# Side-chain replacements in a nanobody against a bacterial DUF3800 protein

A binder that covers both oily and polar surface has to keep water off the first while compensating the second for the water it loses. This site on a bacterial DUF3800 domain-containing protein posed that problem, with leucines and valines lying near acidic side chains and a loop rich in serine.

Target sequence: MGIVMFVDETTSGSRSDGWGLEIAEERLAVGELIRRRVFQEVAEYNARTPAVFQGLVQPEDTERVLNGYALRTPRRIDPETQTELALKAFAGNGFLVLVGDRQVTELDEEIDLVLGTEVTFLKLVPLVGG

Starting nanobody: EVQLVESGGGVVQPGGSLRLSCAASGFTFGSYNMSWVRQAPGKGPEWVSSIMKRGNIKLYADSVKGRFTISRDNSKNTLYLQMNSLRPEDTALYYCAKENREGDTLNYSSQGTLVTVSS

Computed backbone of the complex, before any changes:
């Protein structure tokens, strides 16, 4: 059982301090790793249901705001539904996943979760033509 | 004034290769992450690849990973995209893009360089 460090980053180089999640497995598929992250952030949100969800991907019926996604009415978020949204976003390059410095692109790819493994979730910033 | 000038596009058969270049001026090139964006006919812009300012982290859209290689030469203020195993669906106008000063958008404003992959 170990702690996997999750770090959020943007393609412009903004980087969070990171947070740890305990994962008992020594190896996980990328899709399961995404699921574990989403279940954790949904569980934390559902405990208090604040006005803004600060998670990996936008939930249904929300509006993007500076610090996350604002819900129109307070409600619990379904972690299974949110996981489906996250997996679709990954497949469409809505966010990228790095293990250390290595990008992983396939949901079925197995990754080794040695002690101190850092998983970075990179969000693409908007593209602006000029 | 920030200027990004792409070159190296052309017409190539499927399976062929091209190397794109982007000459940058008007900013401190080595201080910014850089990206390639493409726009196929009738489609919106699509992110292709990014390279961090240090040059040691390279990122790719799933559709191009394993076929394209992004690189940069900070001494020449130049961004590159090596495109191998080209497919008809890679046909597009290719632009290089620079993050804005705040780091919250990737901006492209040049004419781009056209890549056409056809048999």
């Amino acid at each position: 059982m170990g702690i996997v460090m999750f770090v959020d980053e943007t393609t412009s180089g903004s980087r969070s301090d990171g947070w740890g999640l305990e994962i008992a497995e020594e190896r996980l598929a990328v899709g399961e790793l995404i699921r574990r992250r989403v279940f954790q952030e949904v569980a934390e949100y559902n405990a208090r249901t604040p006005a803004v969800f600060q998670g990996l991907v936008q939930p249904e019926d929300t509006e993007r705001v500076l610090n996350g996604y604002a819900l129109r009415t307070p409600r619990r978020i379904d972690p299974e539904t949110q996981t489906e949204l996250a997996l679709k976003a990954f497949a469409g390059n809505g966010f990228l996943v790095l293990v250390g410095d290595r990008q992983v692109t396939e949901l079925d790819e197995e990754i080794d979760l040695v002690l101190g493994t850092e998983v970075t979730f990179l969000k693409l910033v908007p593209l602006v033509g000029g | 004034e920030v200027q990004l000038v792409e070159s190296g596009g052309g017409v190539v058969q499927p399976g062929g290769s091209l190397r794109l270049s982007c000459a940058a001026s008007g900013f401190t090139f080595g201080s910014y992450n850089m990206s390639w964006v493409r726009q196929a006919p009738g489609k919106g812009p699509e992110w292709v690849s990014s390279i961090m300012k240090r040059g040691n982290i390279k990122l790719y859209a799933d559709s191009v990973k394993g076929r394209f290689t992004i690189s940069r030469d900070n001494s020449k203020n130049t961004l590159y995209l090596q495109m191998n195993s080209l497919r008809p669906e890679d046909t597009a106008l290719y632009y290089c893009a620079k993050e804005n000063r705040e780091g919250d958008t990737l901006n492209y404003s040049s004419q781009g360089t056209l890549v056409t992959v056809s048999s």

Every structure here was predicted, and every binding outcome was inferred from those predictions without measurement. Each round made replacements in the template, the best design up to that point. Numbering is sequential along each chain, with no antibody scheme, and residues belong to the nanobody unless marked as the target's.

## Round 1: E99Q

Glu99 rested against Ser12 in the target's serine-rich loop, and glutamine kept its shape while removing its charge. The variant was predicted to bind more weakly, so the starting design remained the template. The model could not place the variant reliably, which left no contacts to explain the loss.

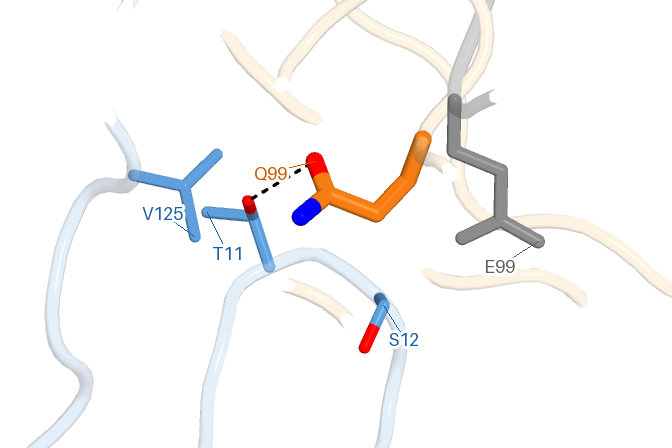
E99Q is shown with the old side chain in gray, the new one in orange, and target Thr11, Ser12 and Val125 in blue. Dashes in these pictures mark polar contacts in a single prediction; some don't hold up in repeat predictions, and the text doesn't count them.

## Round 2: T105N and Y108N

Thr105 touched target Val128, while Tyr108 lay along target Leu127, Val128 and Gly129, its backbone hydrogen-bonded to those of target Val128 and Gly130. Both became asparagine.

By the model, this variant was far less likely to bind, and it was dropped. No dependable pose emerged. Small polar amides probably covered this hydrophobic strand poorly, although neither replacement could be blamed alone.

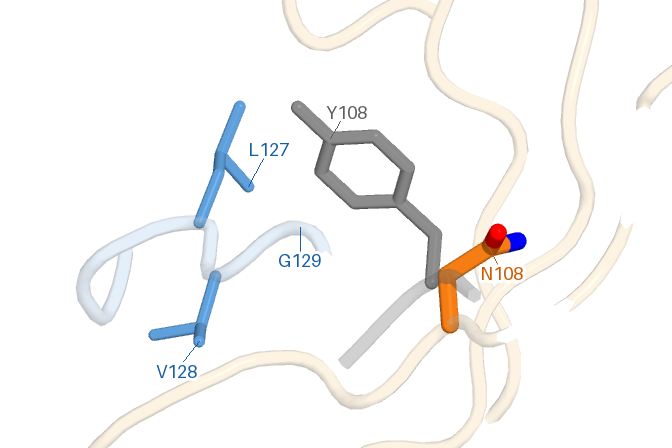
Y108N is overlaid on the template's pose, beside target Leu127, Val128 and Gly129.

## Round 3: N33D

Asn33, which hydrogen-bonded to the backbone of target Thr11, became aspartate. The replacement was predicted to destabilize the complex greatly and was not kept.

The variant's pose was uncertain, but chemistry suggested a cause. An asparagine side chain can donate a hydrogen bond to a backbone carbonyl, whereas a charged aspartate can only accept one and is costly to bury.

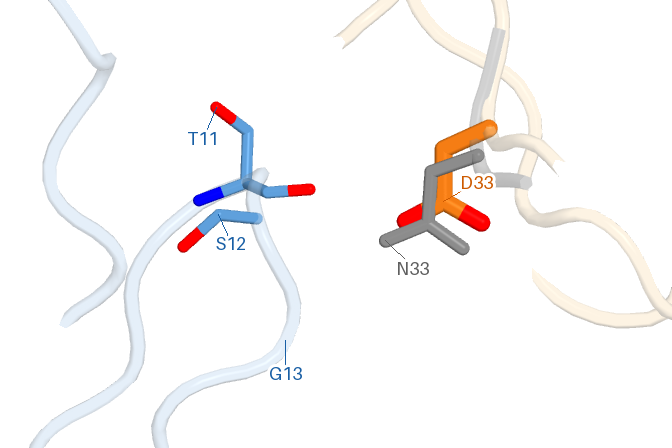
N33D appears with target Thr11, Ser12 and Gly13.

## Round 4: M52Q

Met52 only grazed target Glu9, Thr11 and Leu122 before glutamine took its place. Predicted binding weakened, and the template stood. With no reliable pose to inspect, one tentative explanation was that even this lightly contacting position preferred a nonpolar side chain.

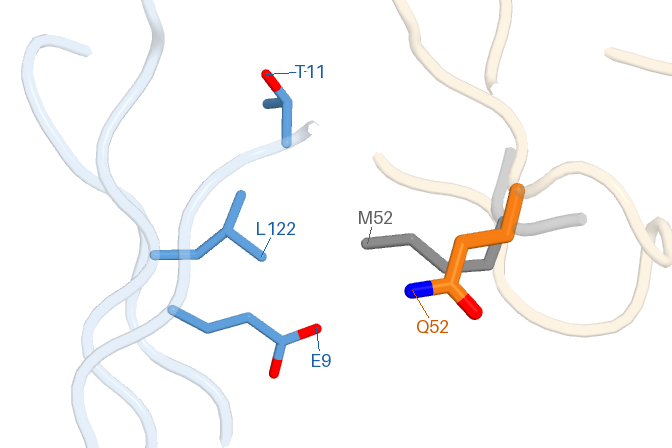
M52Q is drawn with target Glu9, Thr11 and Leu122.

## Round 5: E99L and T105V

Leucine replaced Glu99 beside target Ser12, and valine replaced Thr105 against target Val128. The pair was predicted to bind far more weakly and was set aside.

The model settled on no trustworthy arrangement. Leucine may have suited the polar loop badly, but this round could not separate that effect from the loss of the threonine hydroxyl.

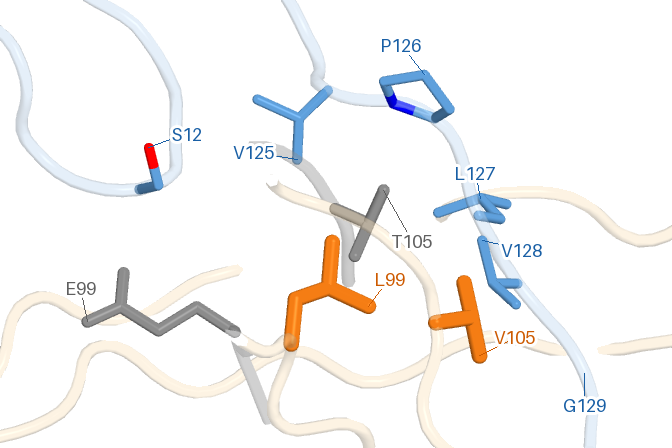
E99L and T105V are overlaid on the template's pose, with target Ser12 and Val125 through Gly129.

## Round 6: G55K and I57R

Gly55 had no lasting contact with the target, and Ile57 leaned on target Asp101. They became lysine and arginine, respectively. Together they were predicted to stabilize the complex, and the variant became the template.

Arg57 formed salt bridges with target Glu9 and Asp101 and lay against target Leu98, while Lys55 just brushed target Asp101. Matching those acids with positive charge probably outweighed two costs: Arg57 approached the like charge of target Arg15, and Lys65 lost its hydrogen bond to the backbone of target Gln103.

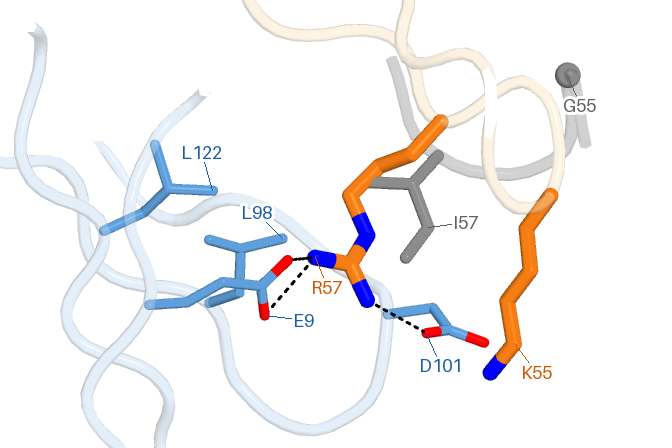
I57R and G55K are shown among target Glu9, Leu98, Asp101 and Leu122.

## Round 7: G103L and L106F

Gly103, in faint contact with target Ser12 and Val125, became leucine. Leu106, which sat against target Val125 and Leu127 and shared backbone hydrogen bonds with target Pro126 and Val128, became phenylalanine. The model judged the result more likely to bind, and both replacements were carried forward.

Phe106 kept the backbone bonds and touched target Thr11 and Val125, while Leu103 found no steady partner. The benefit may have been indirect, since Asp104 gained a hydrogen bond to target Ser12, nanobody Thr105 reached target Pro126, and Asp62 met the target's own Thr105.

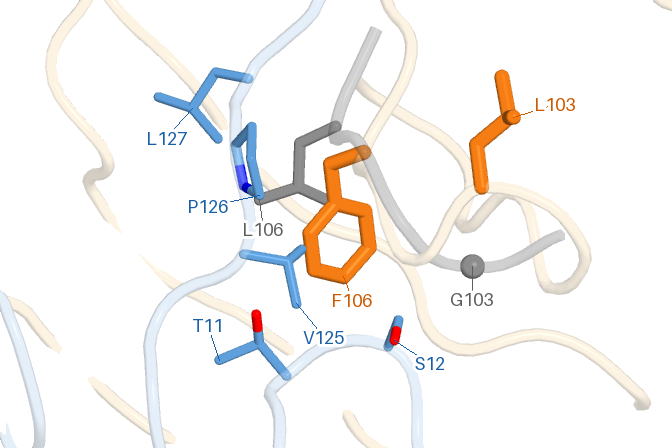
L106F and G103L appear with target Thr11, Ser12 and Val125 through Leu127.

## Round 8: M52N and R57Y

Asparagine replaced Met52, which now rested on target Thr11, and tyrosine replaced Arg57, which bridged target Glu9 and Asp101. Weaker binding was predicted, leaving the template unchanged.

Tyr57 still touched target Leu98 and hydrogen-bonded to target Glu9, but both salt bridges were gone, and Asn52 made no persistent contact. The lost charge, the lost packing or both could have been responsible.

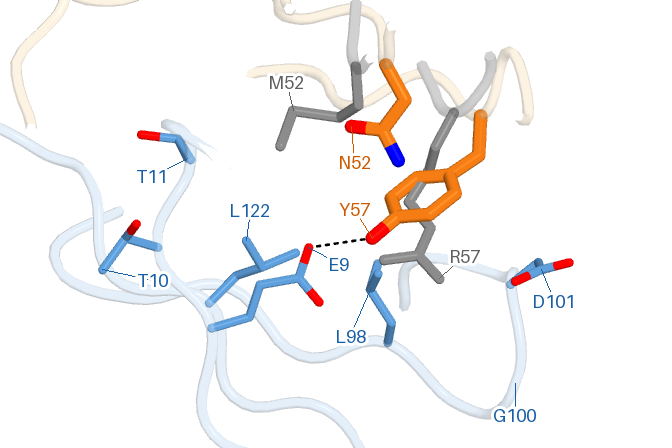
R57Y and M52N are drawn near target Glu9, Thr11, Leu98, Asp101 and Leu122.

## Round 9: M52L and F106L

Met52 and Phe106 both touched target Thr11, and the ring also met target Val125. Each became leucine, which returned position 106 to its starting residue. This design was predicted to bind more tightly and took over as the template.

Leu106 reached target Thr11, Val125 and Leu127 with its backbone bonds intact, while Leu52 skimmed target Glu9 and Leu122. Elsewhere, Pro45 met target Leu127, Glu99 bonded to the backbone of target Gly13, and Asp104 formed a salt bridge with target Arg64. Leucine plausibly fitted position 106 better than a ring did, though the credit belonged to the pair.

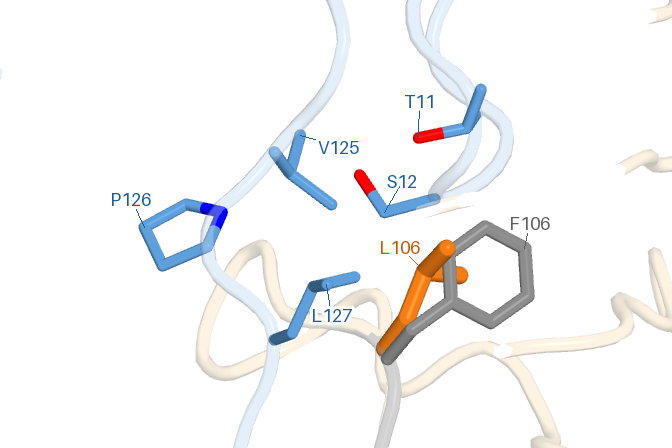
F106L is shown beside target Thr11, Ser12 and Val125 through Leu127.

## Round 10: K55Y and R101N

Lys55, without a steady partner in this template, became tyrosine. Arg101, which lightly brushed target Ser12, Gly13 and Ser14, became asparagine. Predicted binding was about the same, and the template was retained.

Tyr55 stayed unengaged, while Asn101 hydrogen-bonded to target Ser14 and the backbone of target Ser12. Those gains may have been offset when Glu99 lost its bond to target Gly13 and Asp104 its bridge to target Arg64.

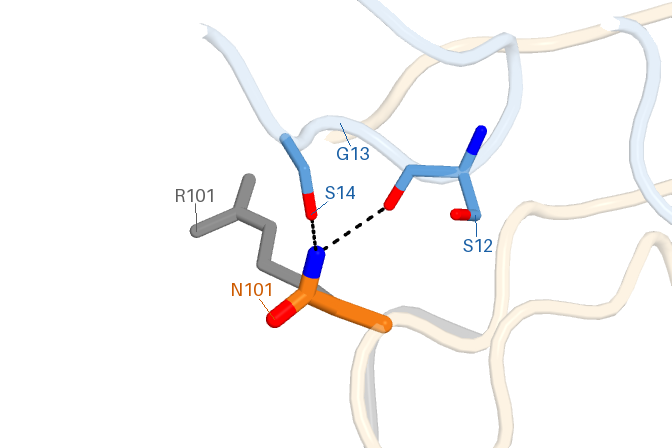
R101N appears alongside target Ser12, Gly13 and Ser14.

## Round 11: R101G

Glycine removed the side chain of Arg101 from the fringe of the same target loop. By the model, the variant was about as likely to bind as the template, which stayed in place.

Gly101 only grazed target Ser12, and the links to target Gly13 and Arg64 again disappeared. This suggested that neither those links nor the arginine contributed much on balance.

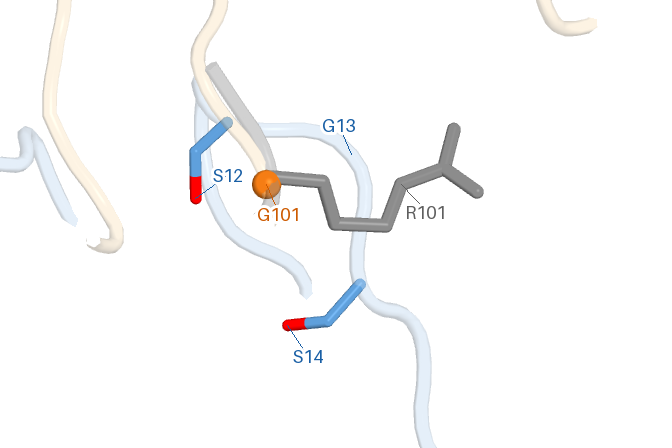
R101G is drawn with target Ser12, Gly13 and Ser14.

## Round 12: N33L and D104Q

Asn33 bonded to the backbone of target Thr11, while Asp104 hydrogen-bonded to target Ser12 and paired with target Arg64. Replacing them with leucine and glutamine, respectively, was predicted to destabilize the complex severely, and neither was kept.

Leu33 touched target Thr11 without a hydrogen bond, and Gln104 made only glancing contacts with target Ser12, Leu66, Val125 and Pro126. The likely cause was the loss of two polar anchors on one loop, with their separate shares unknown.

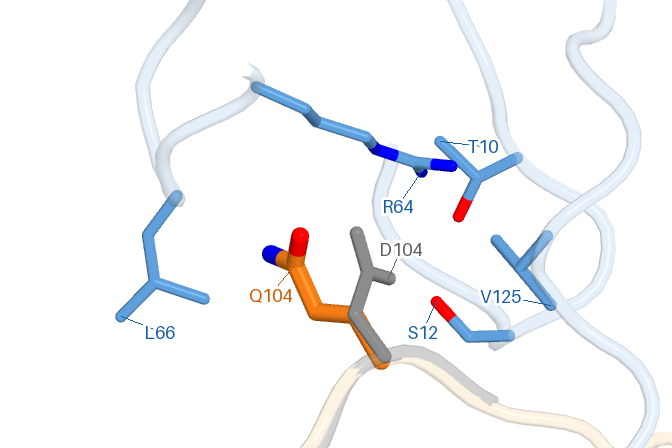
D104Q is shown among target Thr10, Ser12, Arg64, Leu66 and Val125.

## Round 13: R57E and N107I

Arg57, here lying on target Leu98 and salt-bridged to target Asp101, became glutamate. Asn107, which scarcely reached target Val128, became isoleucine. The model rated this variant less likely to bind, so the template held.

Glu57 put a negative charge against target Asp101, whereas Ile107 remained as peripheral as the asparagine. Repulsion was the more plausible explanation, although it was not tested alone.

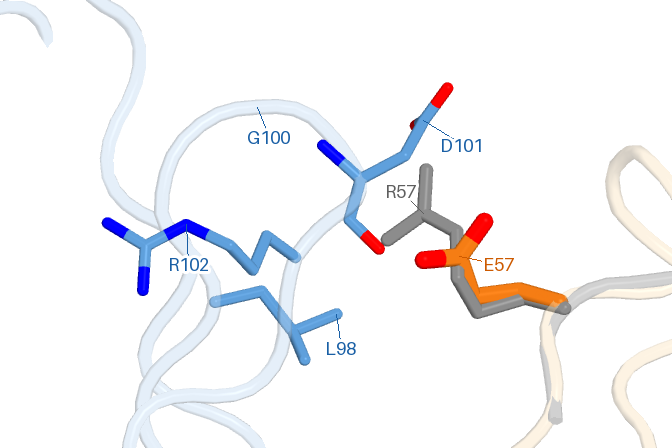
R57E appears with target Leu98, Gly100, Asp101 and Arg102.

## Round 14: E99S

Glu99 lay against target Ser12 and bonded to the backbone of target Gly13. With serine in its place, the nanobody was predicted to bind more tightly, and it became the template.

Ser99 kept the contact with target Ser12 but not the hydrogen bond. Pro45 also left target Leu127, and Asp104 lost its bridge to target Arg64, so the contacts did not explain the gain. A small polar residue may have fitted more easily beside the loop and cost less to remove from water.

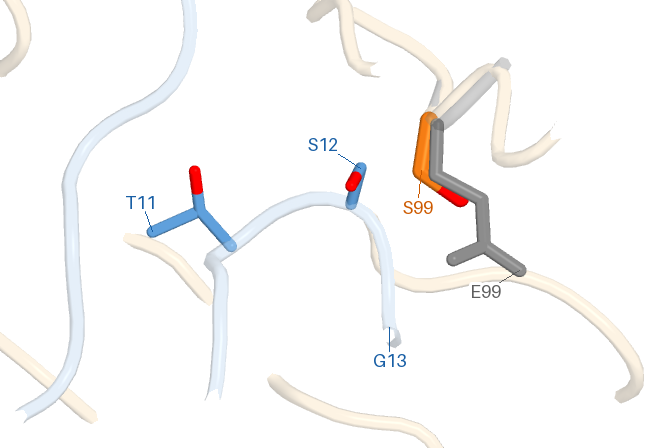
E99S is drawn beside target Thr11, Ser12 and Gly13.

## Round 15: R101S and D104T

Serine replaced Arg101, now resting on target Gly13, and threonine replaced Asp104, now hydrogen-bonded to target Ser12 and Ser14. Much weaker binding was predicted, and the variant was discarded.

Ser101 had no stable contact, and Thr104 made neither hydrogen bond. Because position 101 had tolerated asparagine and glycine, suspicion fell mainly on losing the aspartate, whose carboxylate was well suited to accepting bonds from serines.

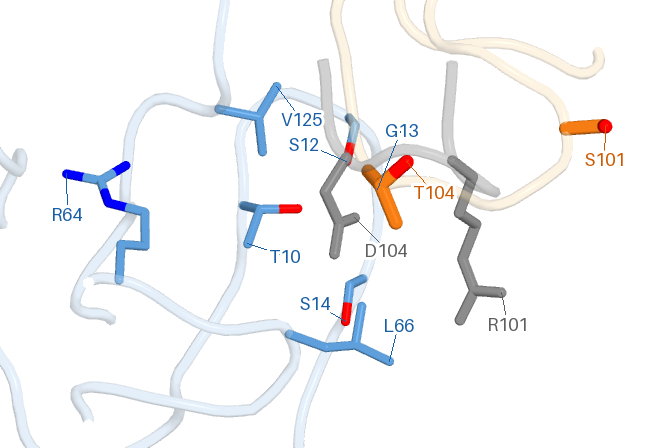
D104T and R101S are shown near target Ser12, Gly13, Ser14, Arg64 and Val125.

## Round 16: S50A and N100Q

Ser50, in marginal contact with target Thr11, became alanine, and Asn100, equally marginal at target Ser12, became glutamine. The combination was predicted to destabilize the complex and was not adopted.

Ala50 lost its slight contact, Gln100 still skimmed target Ser12, and Trp47 parted from target Asn93. These small shifts offered no clear explanation.

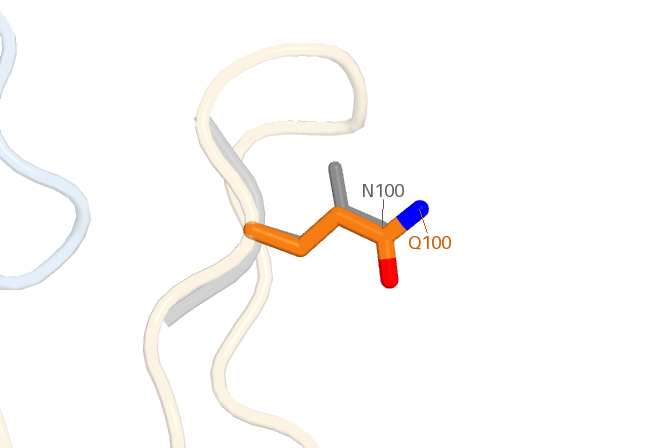
N100Q is shown with no target residue near enough to be drawn.

## Round 17: R57H and L106W

Histidine replaced Arg57, the partner of target Glu9 and Asp101. Tryptophan replaced Leu106, which nestled against target Thr11, Val125 and Leu127. Binding became far less likely, by the model, and the template was kept.

His57 touched target Leu98 and Asp101 without salt bridges. Trp106 retained its side-chain contacts but lost the backbone bonds to target Pro126 and Val128, while nanobody Thr105 and Tyr108 lost packing nearby. The bulky indole may have pried the backbones apart, compounding the loss of charge despite a new bridge from Arg54 to target Glu9.

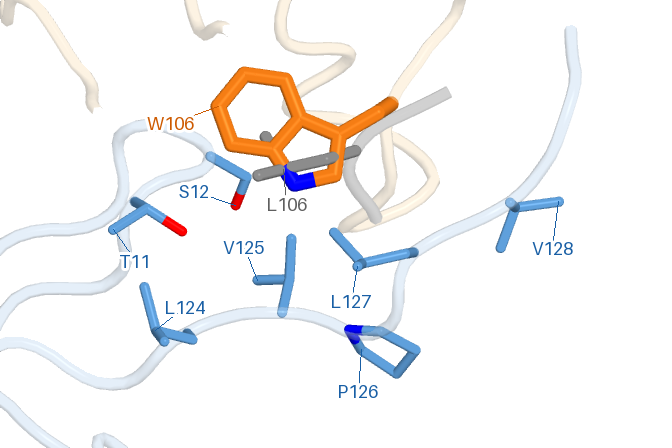
L106W appears with target Thr11, Ser12 and Leu124 through Val128.

## Round 18: S99L

Ser99, next to target Ser12, became leucine. This single replacement was predicted to weaken binding sharply and was not carried forward.

Leu99 still touched target Ser12, but Leu106 lost contact with target Thr11. Farther away, Asp62 gained a hydrogen bond to target Thr105 while nearing the like charge of target Glu106. A branched, oily side chain probably disturbed the fit at the polar loop, consistent with round 5.

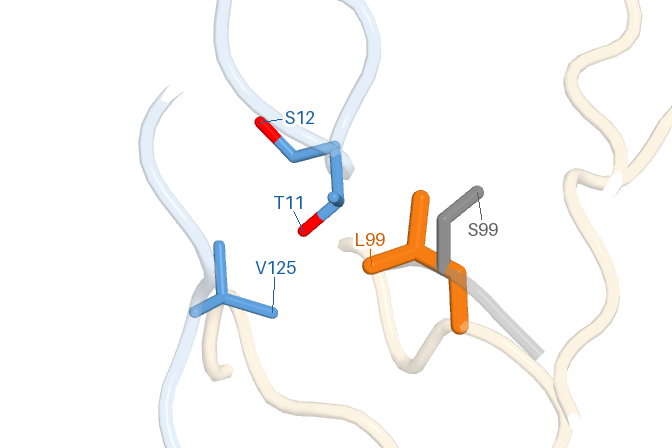
S99L is drawn with target Thr11, Ser12 and Val125.

## The final design

The template from round 14 was the best of the series and was predicted to bind far more tightly than the start. It carried M52L, G55K, I57R, E99S and G103L.

Final nanobody: EVQLVESGGGVVQPGGSLRLSCAASGFTFGSYNMSWVRQAPGKGPEWVSSILKRKNRKLYADSVKGRFTISRDNSKNTLYLQMNSLRPEDTALYYCAKSNRELDTLNYSSQGTLVTVSS

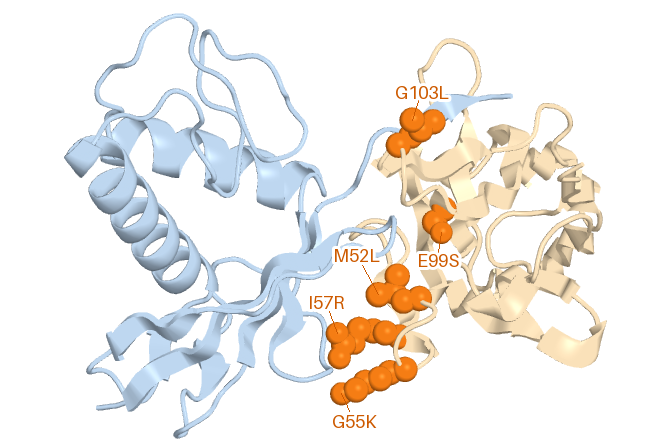
The whole final complex is shown with the target in pale blue, the nanobody in pale orange, and side chains that differ from the start as orange spheres.

## What this target wants from a binder

Along the target's Val125 to Gly130 stretch, the predictions favored backbone pairing with hydrophobic cover, supplied by Leu106 and Tyr108. Val37, Trp47 and Leu59 also covered target leucines, although they were never varied.

At target Glu9 and Asp101, they favored the long, positive side chain of Arg57. Lys55 also bridged to target Asp101 in the final model, but it had appeared replaceable, as had Arg101.

Around the target's Thr11 to Ser14 loop, they favored compact polar residues: a neutral amide at 33, aspartate at 104 and serine at 99. Nearby position 52 fared better with a nonpolar side chain.

The clearest things to avoid, each tested alone, were aspartate at 33, glutamine at 52, and glutamine or leucine at 99. Paired replacements also argued against an acid at 57, tryptophan at 106, asparagine at 108 and any loss of Asp104.